# Shaping an antibody Fv against the copper chaperone CopZ

An aspartate in the loop between a helix and a strand marks this site on CopZ, a copper chaperone from an unclassified Chloroflexota bacterium. All structures and binding effects here are computed, with none measured at the bench.

Target sequence: MSATSPTEETVRFPVRGMTCGSCVNRIMRAVGRIDGVTKVRVDLVGETTTVRREPALVSNAVLAAAVAEAGYDADLDAAEVIARGVDRSLLDRILGRS

Starting Fv: VH: QVQLVQSGAEVKKPGSSVKVSCKASGGSLRFSAVSWVRQAPGQGLEWMGWIFPISGKTNYAQKFQGRVIITADESSNTAYMELNSLKSEDTAVYYCAKPHREMDELGEFRPYVDGLIWGQGTMVTVSS VL: DIVLTQTPLSLPVSLGDQASISCRSSQSLLDSDGDNNLHWYLQKPGQSPKLLIYKTSNRASGVPDRFSGSGSGTDFTLKISRVEAEDLGVYFCSQSNPAGIYTFGAGTKLELK

Folding the sequences together gives this model.
Amino acid sequence: MSATSPTEETVRFPVRGMTCGSCVNRIMRAVGRIDGVTKVRVDLVGETTTVRREPALVSNAVLAAAVAEAGYDADLDAAEVIARGVDRSLLDRILGRS
Amino acid sequence: QVQLVQSGAEVKKPGSSVKVSCKASGGSLRFSAVSWVRQAPGQGLEWMGWIFPISGKTNYAQKFQGRVIITADESSNTAYMELNSLKSEDTAVYYCAKPHREMDELGEFRPYVDGLIWGQGTMVTVSS
Amino acid sequence: DIVLTQTPLSLPVSLGDQASISCRSSQSLLDSDGDNNLHWYLQKPGQSPKLLIYKTSNRASGVPDRFSGSGSGTDFTLKISRVEAEDLGVYFCSQSNPAGIYTFGAGTKLELK
Repeated sequence: MSATSPTEETVRFPVRGMTCGSCVNRIMRAVGRIDGVTKVRVDLVGETTTVRREPALVSNAVLAAAVAEAGYDADLDAAEVIARGVDRSLLDRILGRS
Repeated sequence: QVQLVQSGAEVKKPGSSVKVSCKASGGSLRFSAVSWVRQAPGQGLEWMGWIFPISGKTNYAQKFQGRVIITADESSNTAYMELNSLKSEDTAVYYCAKPHREMDELGEFRPYVDGLIWGQGTMVTVSS
Repeated sequence: DIVLTQTPLSLPVSLGDQASISCRSSQSLLDSDGDNNLHWYLQKPGQSPKLLIYKTSNRASGVPDRFSGSGSGTDFTLKISRVEAEDLGVYFCSQSNPAGIYTFGAGTKLELK
């Protein structure tokens, strides 16, 4: 076990049913209460949620359950992992590695 | 505002088992990694393991693997820790604990409080 | 495995003294947000631990400003600028990771001379 080990993942997925401004807060609270979630961003206009999570605790099924309990529909089949660990993939893109 | 209330003190003989309960009020344990931590008299705190109730997943410290069973009952909002094959060295106060998480109202949520909310503790005494 | 080493293990003081407690980690505690996941608890006799400082330097709600935390990476310090009677007890440093595994220091007993 290491505090610096890059086991965390950032996942982005569509969320349907976000029709009002208060939806952002409800989804953020529903996902943010989950132990193992370390960052949540909700994009009302883009109808997506982006979550940094520890996959050992927080599976896509757990995310879907939390969003559903808040009254919204998370499309985790369309989820994509956009980052793994601390900035490694971002650093590679910045440095132009091929 | 979440409170964790544990079952009462127990006196046990070596070789027996103990099961301690931890009931939450003011919030659900469903999405919390509920940990058990013990403290022998005059000693430090020792993490034993956790359960994540919604999935039923557990993670046990290697020292306790094979002797500890951590469970949860979502309907009663209660977690349990069972420790088997008790020895005198297992005399300790046993705590349940869960992370305390805060959220700000910005468009980006970062839960920054990793502190624990602790139960009141359950003294388990193992003596012949 | 991460080991937290606290010094001193016992710290005798007079009321009004400054106090300083050290915690050293065997591995860096820096997370992906640039925060160090080192926390401090006070445990008074017969009570459960209470959070004082989270993520190195942030005071928990209701904690007086005479408590301060500092450090980074592997070396961390808790300071009490003016010790009061209510501050006596055992101080623990702790670390956590996203997998919910916790490690605790052995404790520092703050006691009257």

That aspartate, target D35, starts out salt-bridged to VH R101 and hydrogen-bonded to the backbone of VH F31 and A33. Nearby, target L57 and V62 offer a hydrophobic surface to CDR-H2. Numbering is sequential along each chain, and each round modifies the best design so far, the template.

## Round 1

With VH S32G, VH F52I and VL A99R, predicted association is strongly disfavored relative to the template, which stays. VH F52 had rested on target L57 and V62, while the other two positions only grazed CopZ. The variant has no reliable pose, so we cannot assign blame.

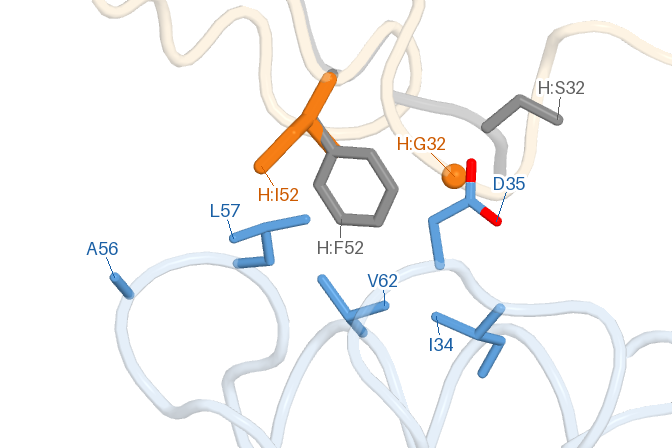
VH F52I and S32G overlaid on the earlier pose, with old side chains gray, new ones orange, and target I34, D35, L57 and V62 blue. Only one of the repeated predictions is pictured each time, with dashes for its possible hydrogen bonds; the description keeps to bonds found in a majority of the models.

## Round 2

One would expect the VL G100F variant to bind more tightly than the template. Glycine made no lasting contact, whereas the ring lies against target D35, G36 and L57, probably burying surface that was left open. This becomes the template.

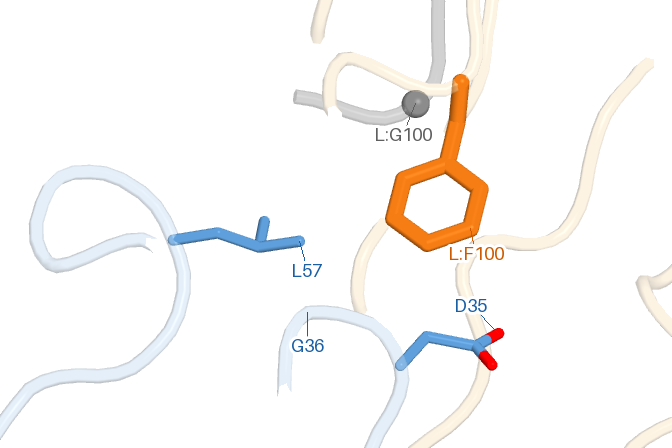
VL G100F with target D35, G36 and L57.

## Round 3

In the VH P111A variant, modelled binding is about as strong as in the template. Proline sat against target G32 and T38, and alanine merely brushes T38, suggesting that the proline's packing adds little. The swap is not kept.

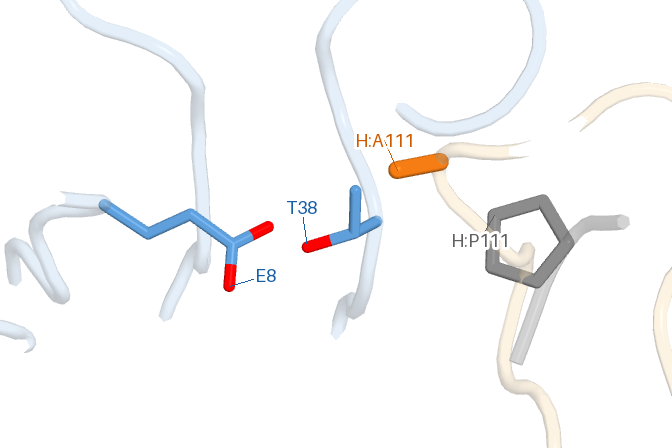
VH P111A with target E8 and T38, the old binder overlaid on the new pose.

## Round 4

The variant with VH E108Y, VL S28G and VL A99G behaves in the prediction much like the template, which stays. VH 108 trades a salt bridge to target K39 for packing on target M28, and both VL positions remain peripheral. Gains and losses may cancel.

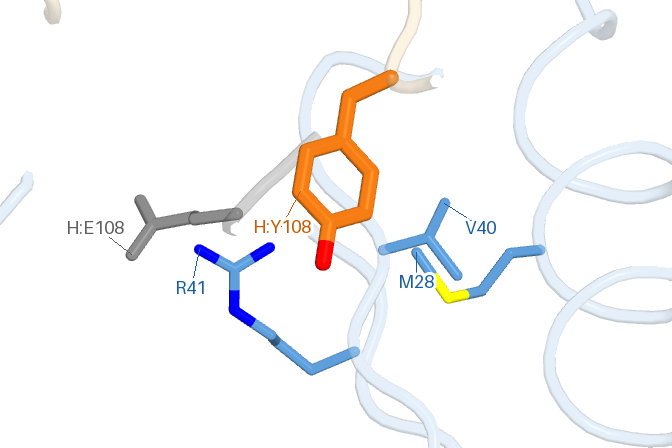
VH E108Y with target M28, V40 and R41, the old binder overlaid on the new pose.

## Round 5

Together, VH F109Y, VL S32T and VL P98L leave predicted binding essentially unchanged. VH 109 exchanges target M28 and a backbone hydrogen bond to V40 for contact with G32. VL 98 moves from target S5 to E8, and VL 32 stays marginal. None is carried forward.

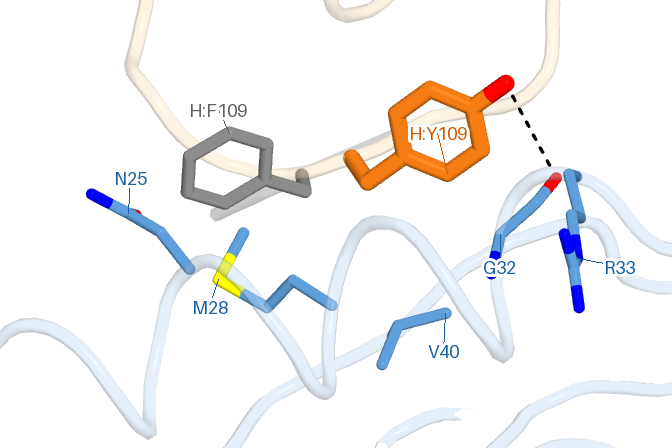
VH F109Y with target M28, G32 and V40.

## Round 6

For VL F100I, computed association is on par with the template. Isoleucine only skims target G36 and L57, but new packing elsewhere, including VH F52 on target I34, may compensate. An aromatic ring seems dispensable here, though the template keeps it.

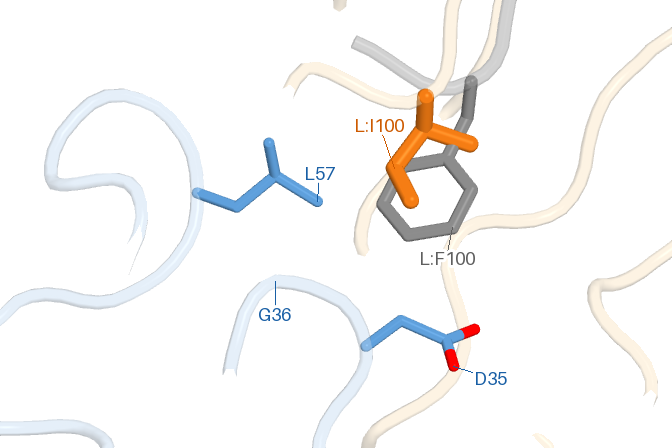
VL F100I with target D35, G36 and L57.

## Round 7

We would expect VH P111I to tighten binding. Isoleucine retains the contacts with target G32 and T38, reaches K39 and V40, and forms a main-chain hydrogen bond with T38. It has the amide hydrogen that proline lacks, but so did alanine, so the branched side chain probably matters too. The swap joins the template.

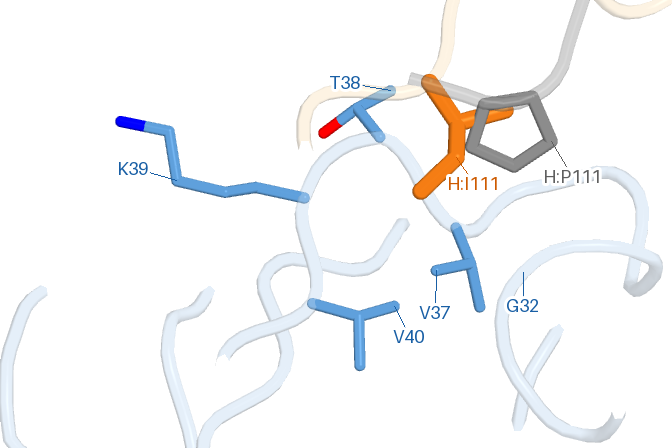
VH P111I with target G32 and V37 through V40.

## Round 8

With VL P98S, predicted binding is about as strong as before. Proline was only just in reach of target E8 and E54, while serine leans on E8 and hydrogen-bonds to E54. That bond may simply replace one to water. The template is unchanged.

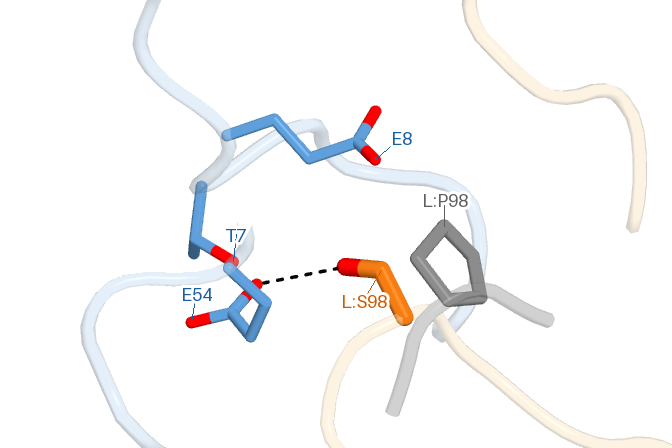
VL P98S with target T7, E8 and E54.

## Round 9

The variant carrying VH F52L, R101K and V113Y is modelled as an improved binder, in a shifted pose. Where valine had no stable contact, tyrosine hydrogen-bonds to the backbone of target I34, G36 and V37 and covers D35, V37 and T38. Lysine preserves the salt bridge to target D35, while leucine gives up most of the packing on target I34, L57 and V62.

The tyrosine looks the likeliest contributor, but this round does not isolate it. All three swaps enter the template.

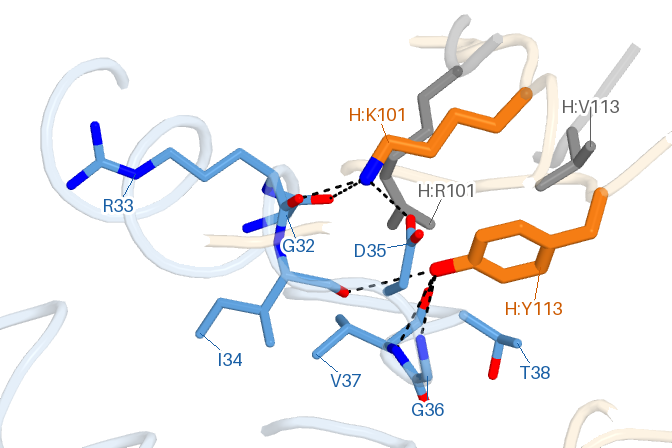
VH R101K and V113Y with target G32 through T38.

## Round 10

VH F31D, VH L52V and VL S32F make the Fv far less sticky in the prediction, and are dropped. No trustworthy pose emerges. Of these positions, only VH F31 was well engaged, against target R33 and I34 and the D35 backbone. Putting a carboxylate beside target D35 is a plausible but unproven culprit.

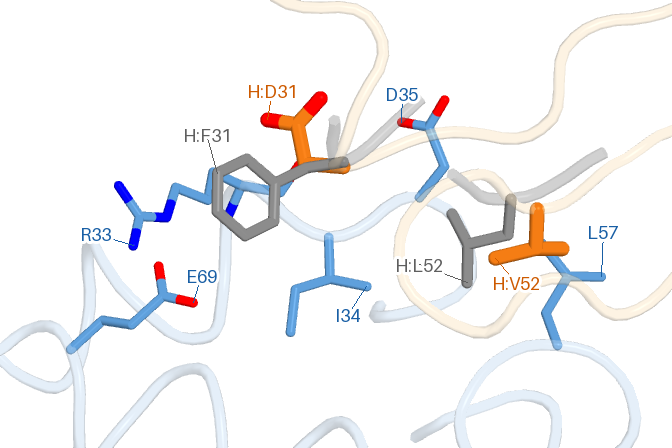
VH F31D and L52V overlaid on the earlier pose, with target R33, I34, D35 and L57.

## Round 11

With VH E105Y, F109Y and I111P, predicted association is disfavored, and the template stays. Both new tyrosines pack against the target helix around M28. However, proline loses the backbone bond to target T38, and VH Y113 loses its bonds to target I34 and V37. Those losses may outweigh the added packing.

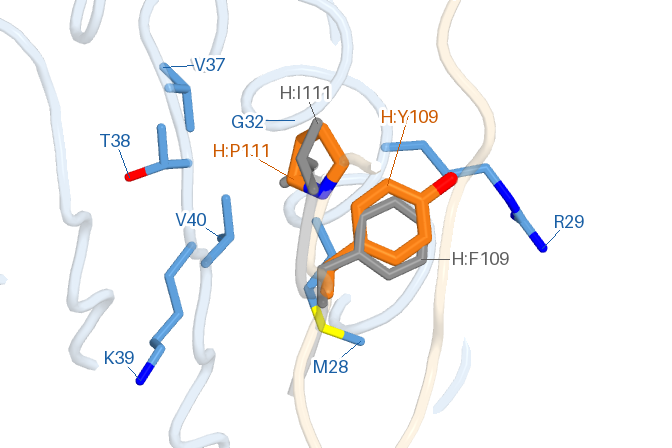
VH F109Y and I111P with target M28, R29, G32, T38 and V40.

## Round 12

One would expect VH Y113M to bind more weakly than the template. Methionine has no hydroxyl to offer the backbone of target I34, G36 and V37, and finds no persistent contact. This supports a role for tyrosine in the round 9 gain, and it stays.

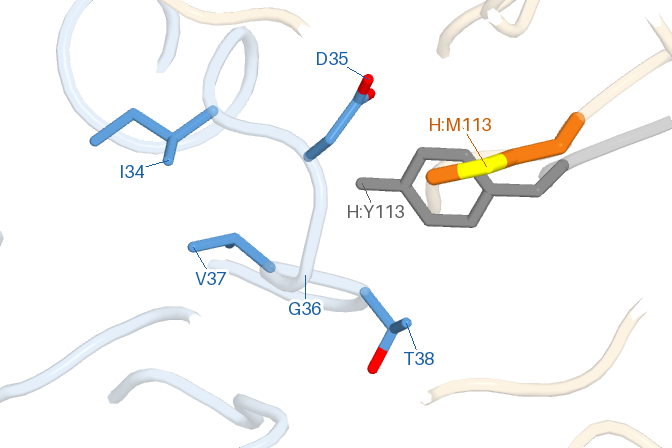
VH Y113M with target I34 through T38.

## Round 13

In the VH I54F variant, computed binding is weaker. The ring keeps isoleucine's contact with target V62 and adds A65, so the contacts do not explain the loss. It may fit awkwardly against this helix. Isoleucine is retained.

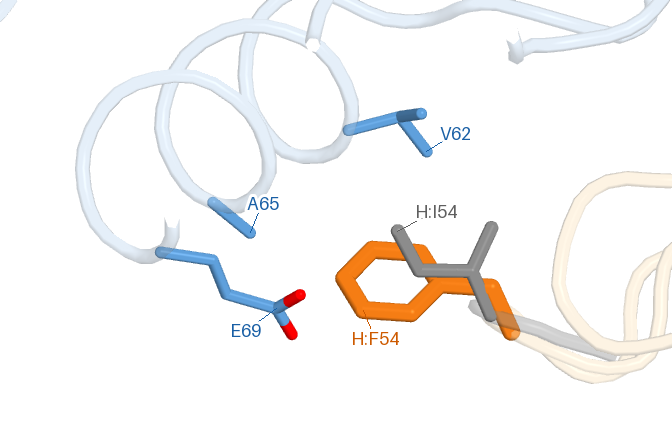
VH I54F with target V62, A65 and E69.

## Round 14

VL F100N is predicted to be a compromised binder. Asparagine hardly reaches target D35 and L57, where phenylalanine covered both along with G36. Since isoleucine was tolerated in an earlier template, hydrophobic bulk is probably what counts. Phenylalanine stays.

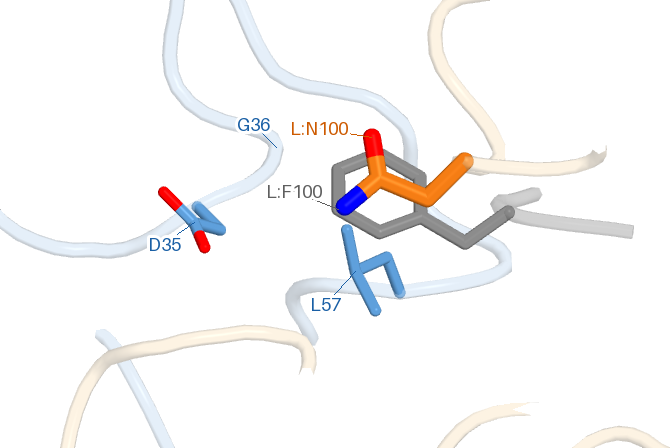
VL F100N with target D35, G36 and L57.

## Round 15

Alone, VH I111P renders the modelled Fv far less sticky, and is not kept. The pose shifts, and the position loses its packing on target G32, V37 and T38 along with the backbone bond. Proline was workable at the start, so the later interface may have come to depend on isoleucine. The accompanying tyrosines perhaps cushioned this loss in round 11.

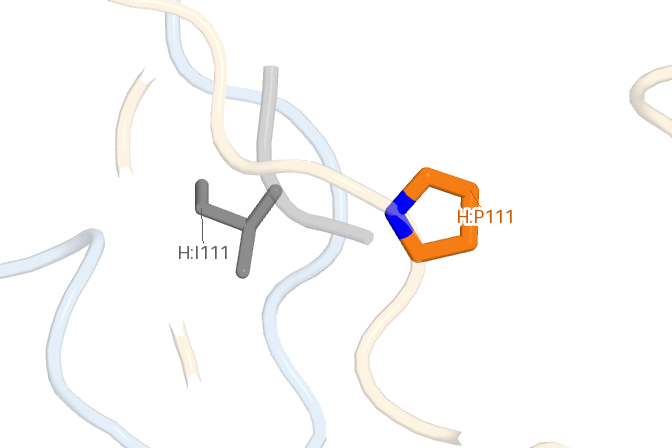
VH I111P, the old binder overlaid on the new pose, with no target residue near enough to draw.

## Round 16

For VL P98S on the current template, predicted association is again on par. Serine keeps the contact with target E8, loses S5 and hydrogen-bonds to E54, apparently an even trade. Proline remains.

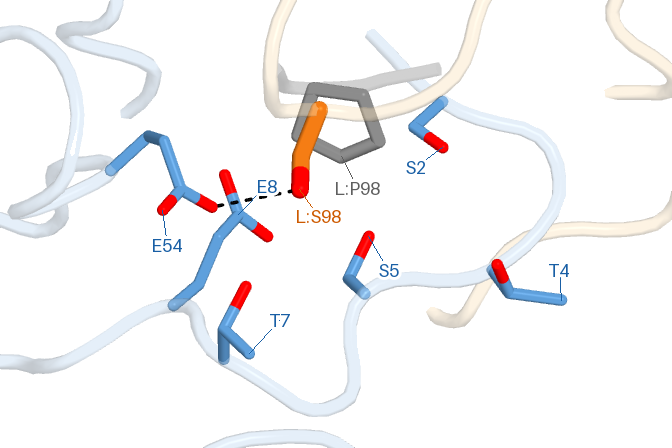
VL P98S with target S5, E8 and E54.

## Round 17

We would expect VH F109Y alone to bind about as tightly as the template. Either ring lies on target M28 and R29, with the backbone paired to target V40. Tyrosine adds a hydrogen bond to target R29 without evident benefit, and is not adopted.

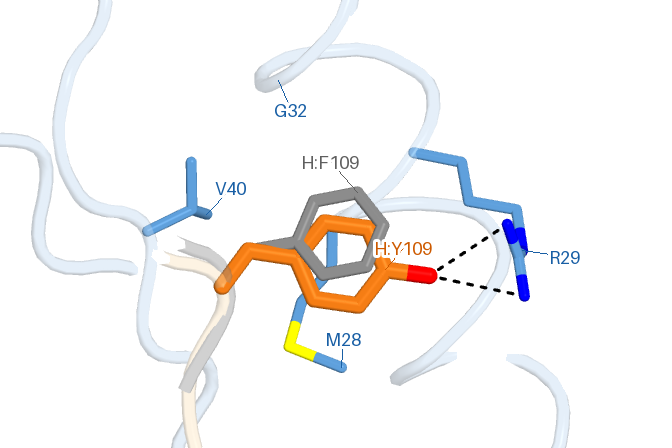
VH F109Y with target M28, R29, G32 and V40.

## What CopZ wants from a binder

The best design is the round 9 template, carrying VH F52L, R101K, P111I and V113Y with VL G100F. It is predicted to bind far better than the starting Fv, through a confidently modelled interface.

Final Fv: VH: QVQLVQSGAEVKKPGSSVKVSCKASGGSLRFSAVSWVRQAPGQGLEWMGWILPISGKTNYAQKFQGRVIITADESSNTAYMELNSLKSEDTAVYYCAKPHKEMDELGEFRIYYDGLIWGQGTMVTVSS VL: DIVLTQTPLSLPVSLGDQASISCRSSQSLLDSDGDNNLHWYLQKPGQSPKLLIYKTSNRASGVPDRFSGSGSGTDFTLKISRVEAEDLGVYFCSQSNPAFIYTFGAGTKLELK

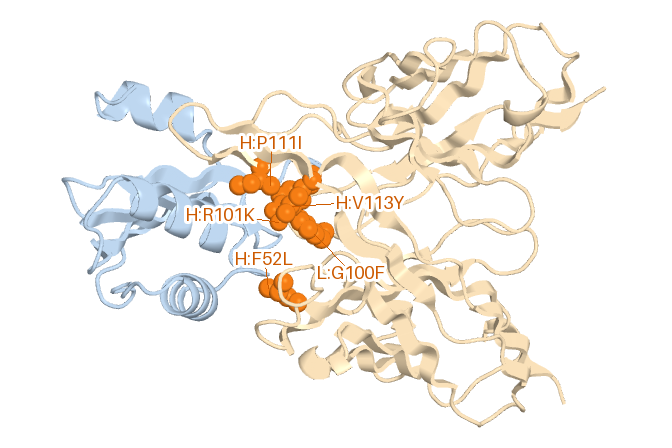
The final complex, with CopZ pale blue, the Fv pale orange and side chains changed from the start as orange spheres.

The predictions favor surrounding the target's D35 loop with a positive charge at VH 101, a tyrosine that bonds to its backbone at VH 113, and a sizeable hydrophobe at VL 100. Along the adjoining strand they favor main-chain pairing, with isoleucine at VH 111 against target T38 and either phenylalanine or tyrosine at VH 109 opposite target V40. VH F31 seems worth keeping, although it was never swapped alone.

They disfavor proline at VH 111, methionine at VH 113, phenylalanine in place of VH I54, and glycine or asparagine at VL 100. Extra side-chain hydrogen bonds from VL 98 or VH 109 bring no predicted gain.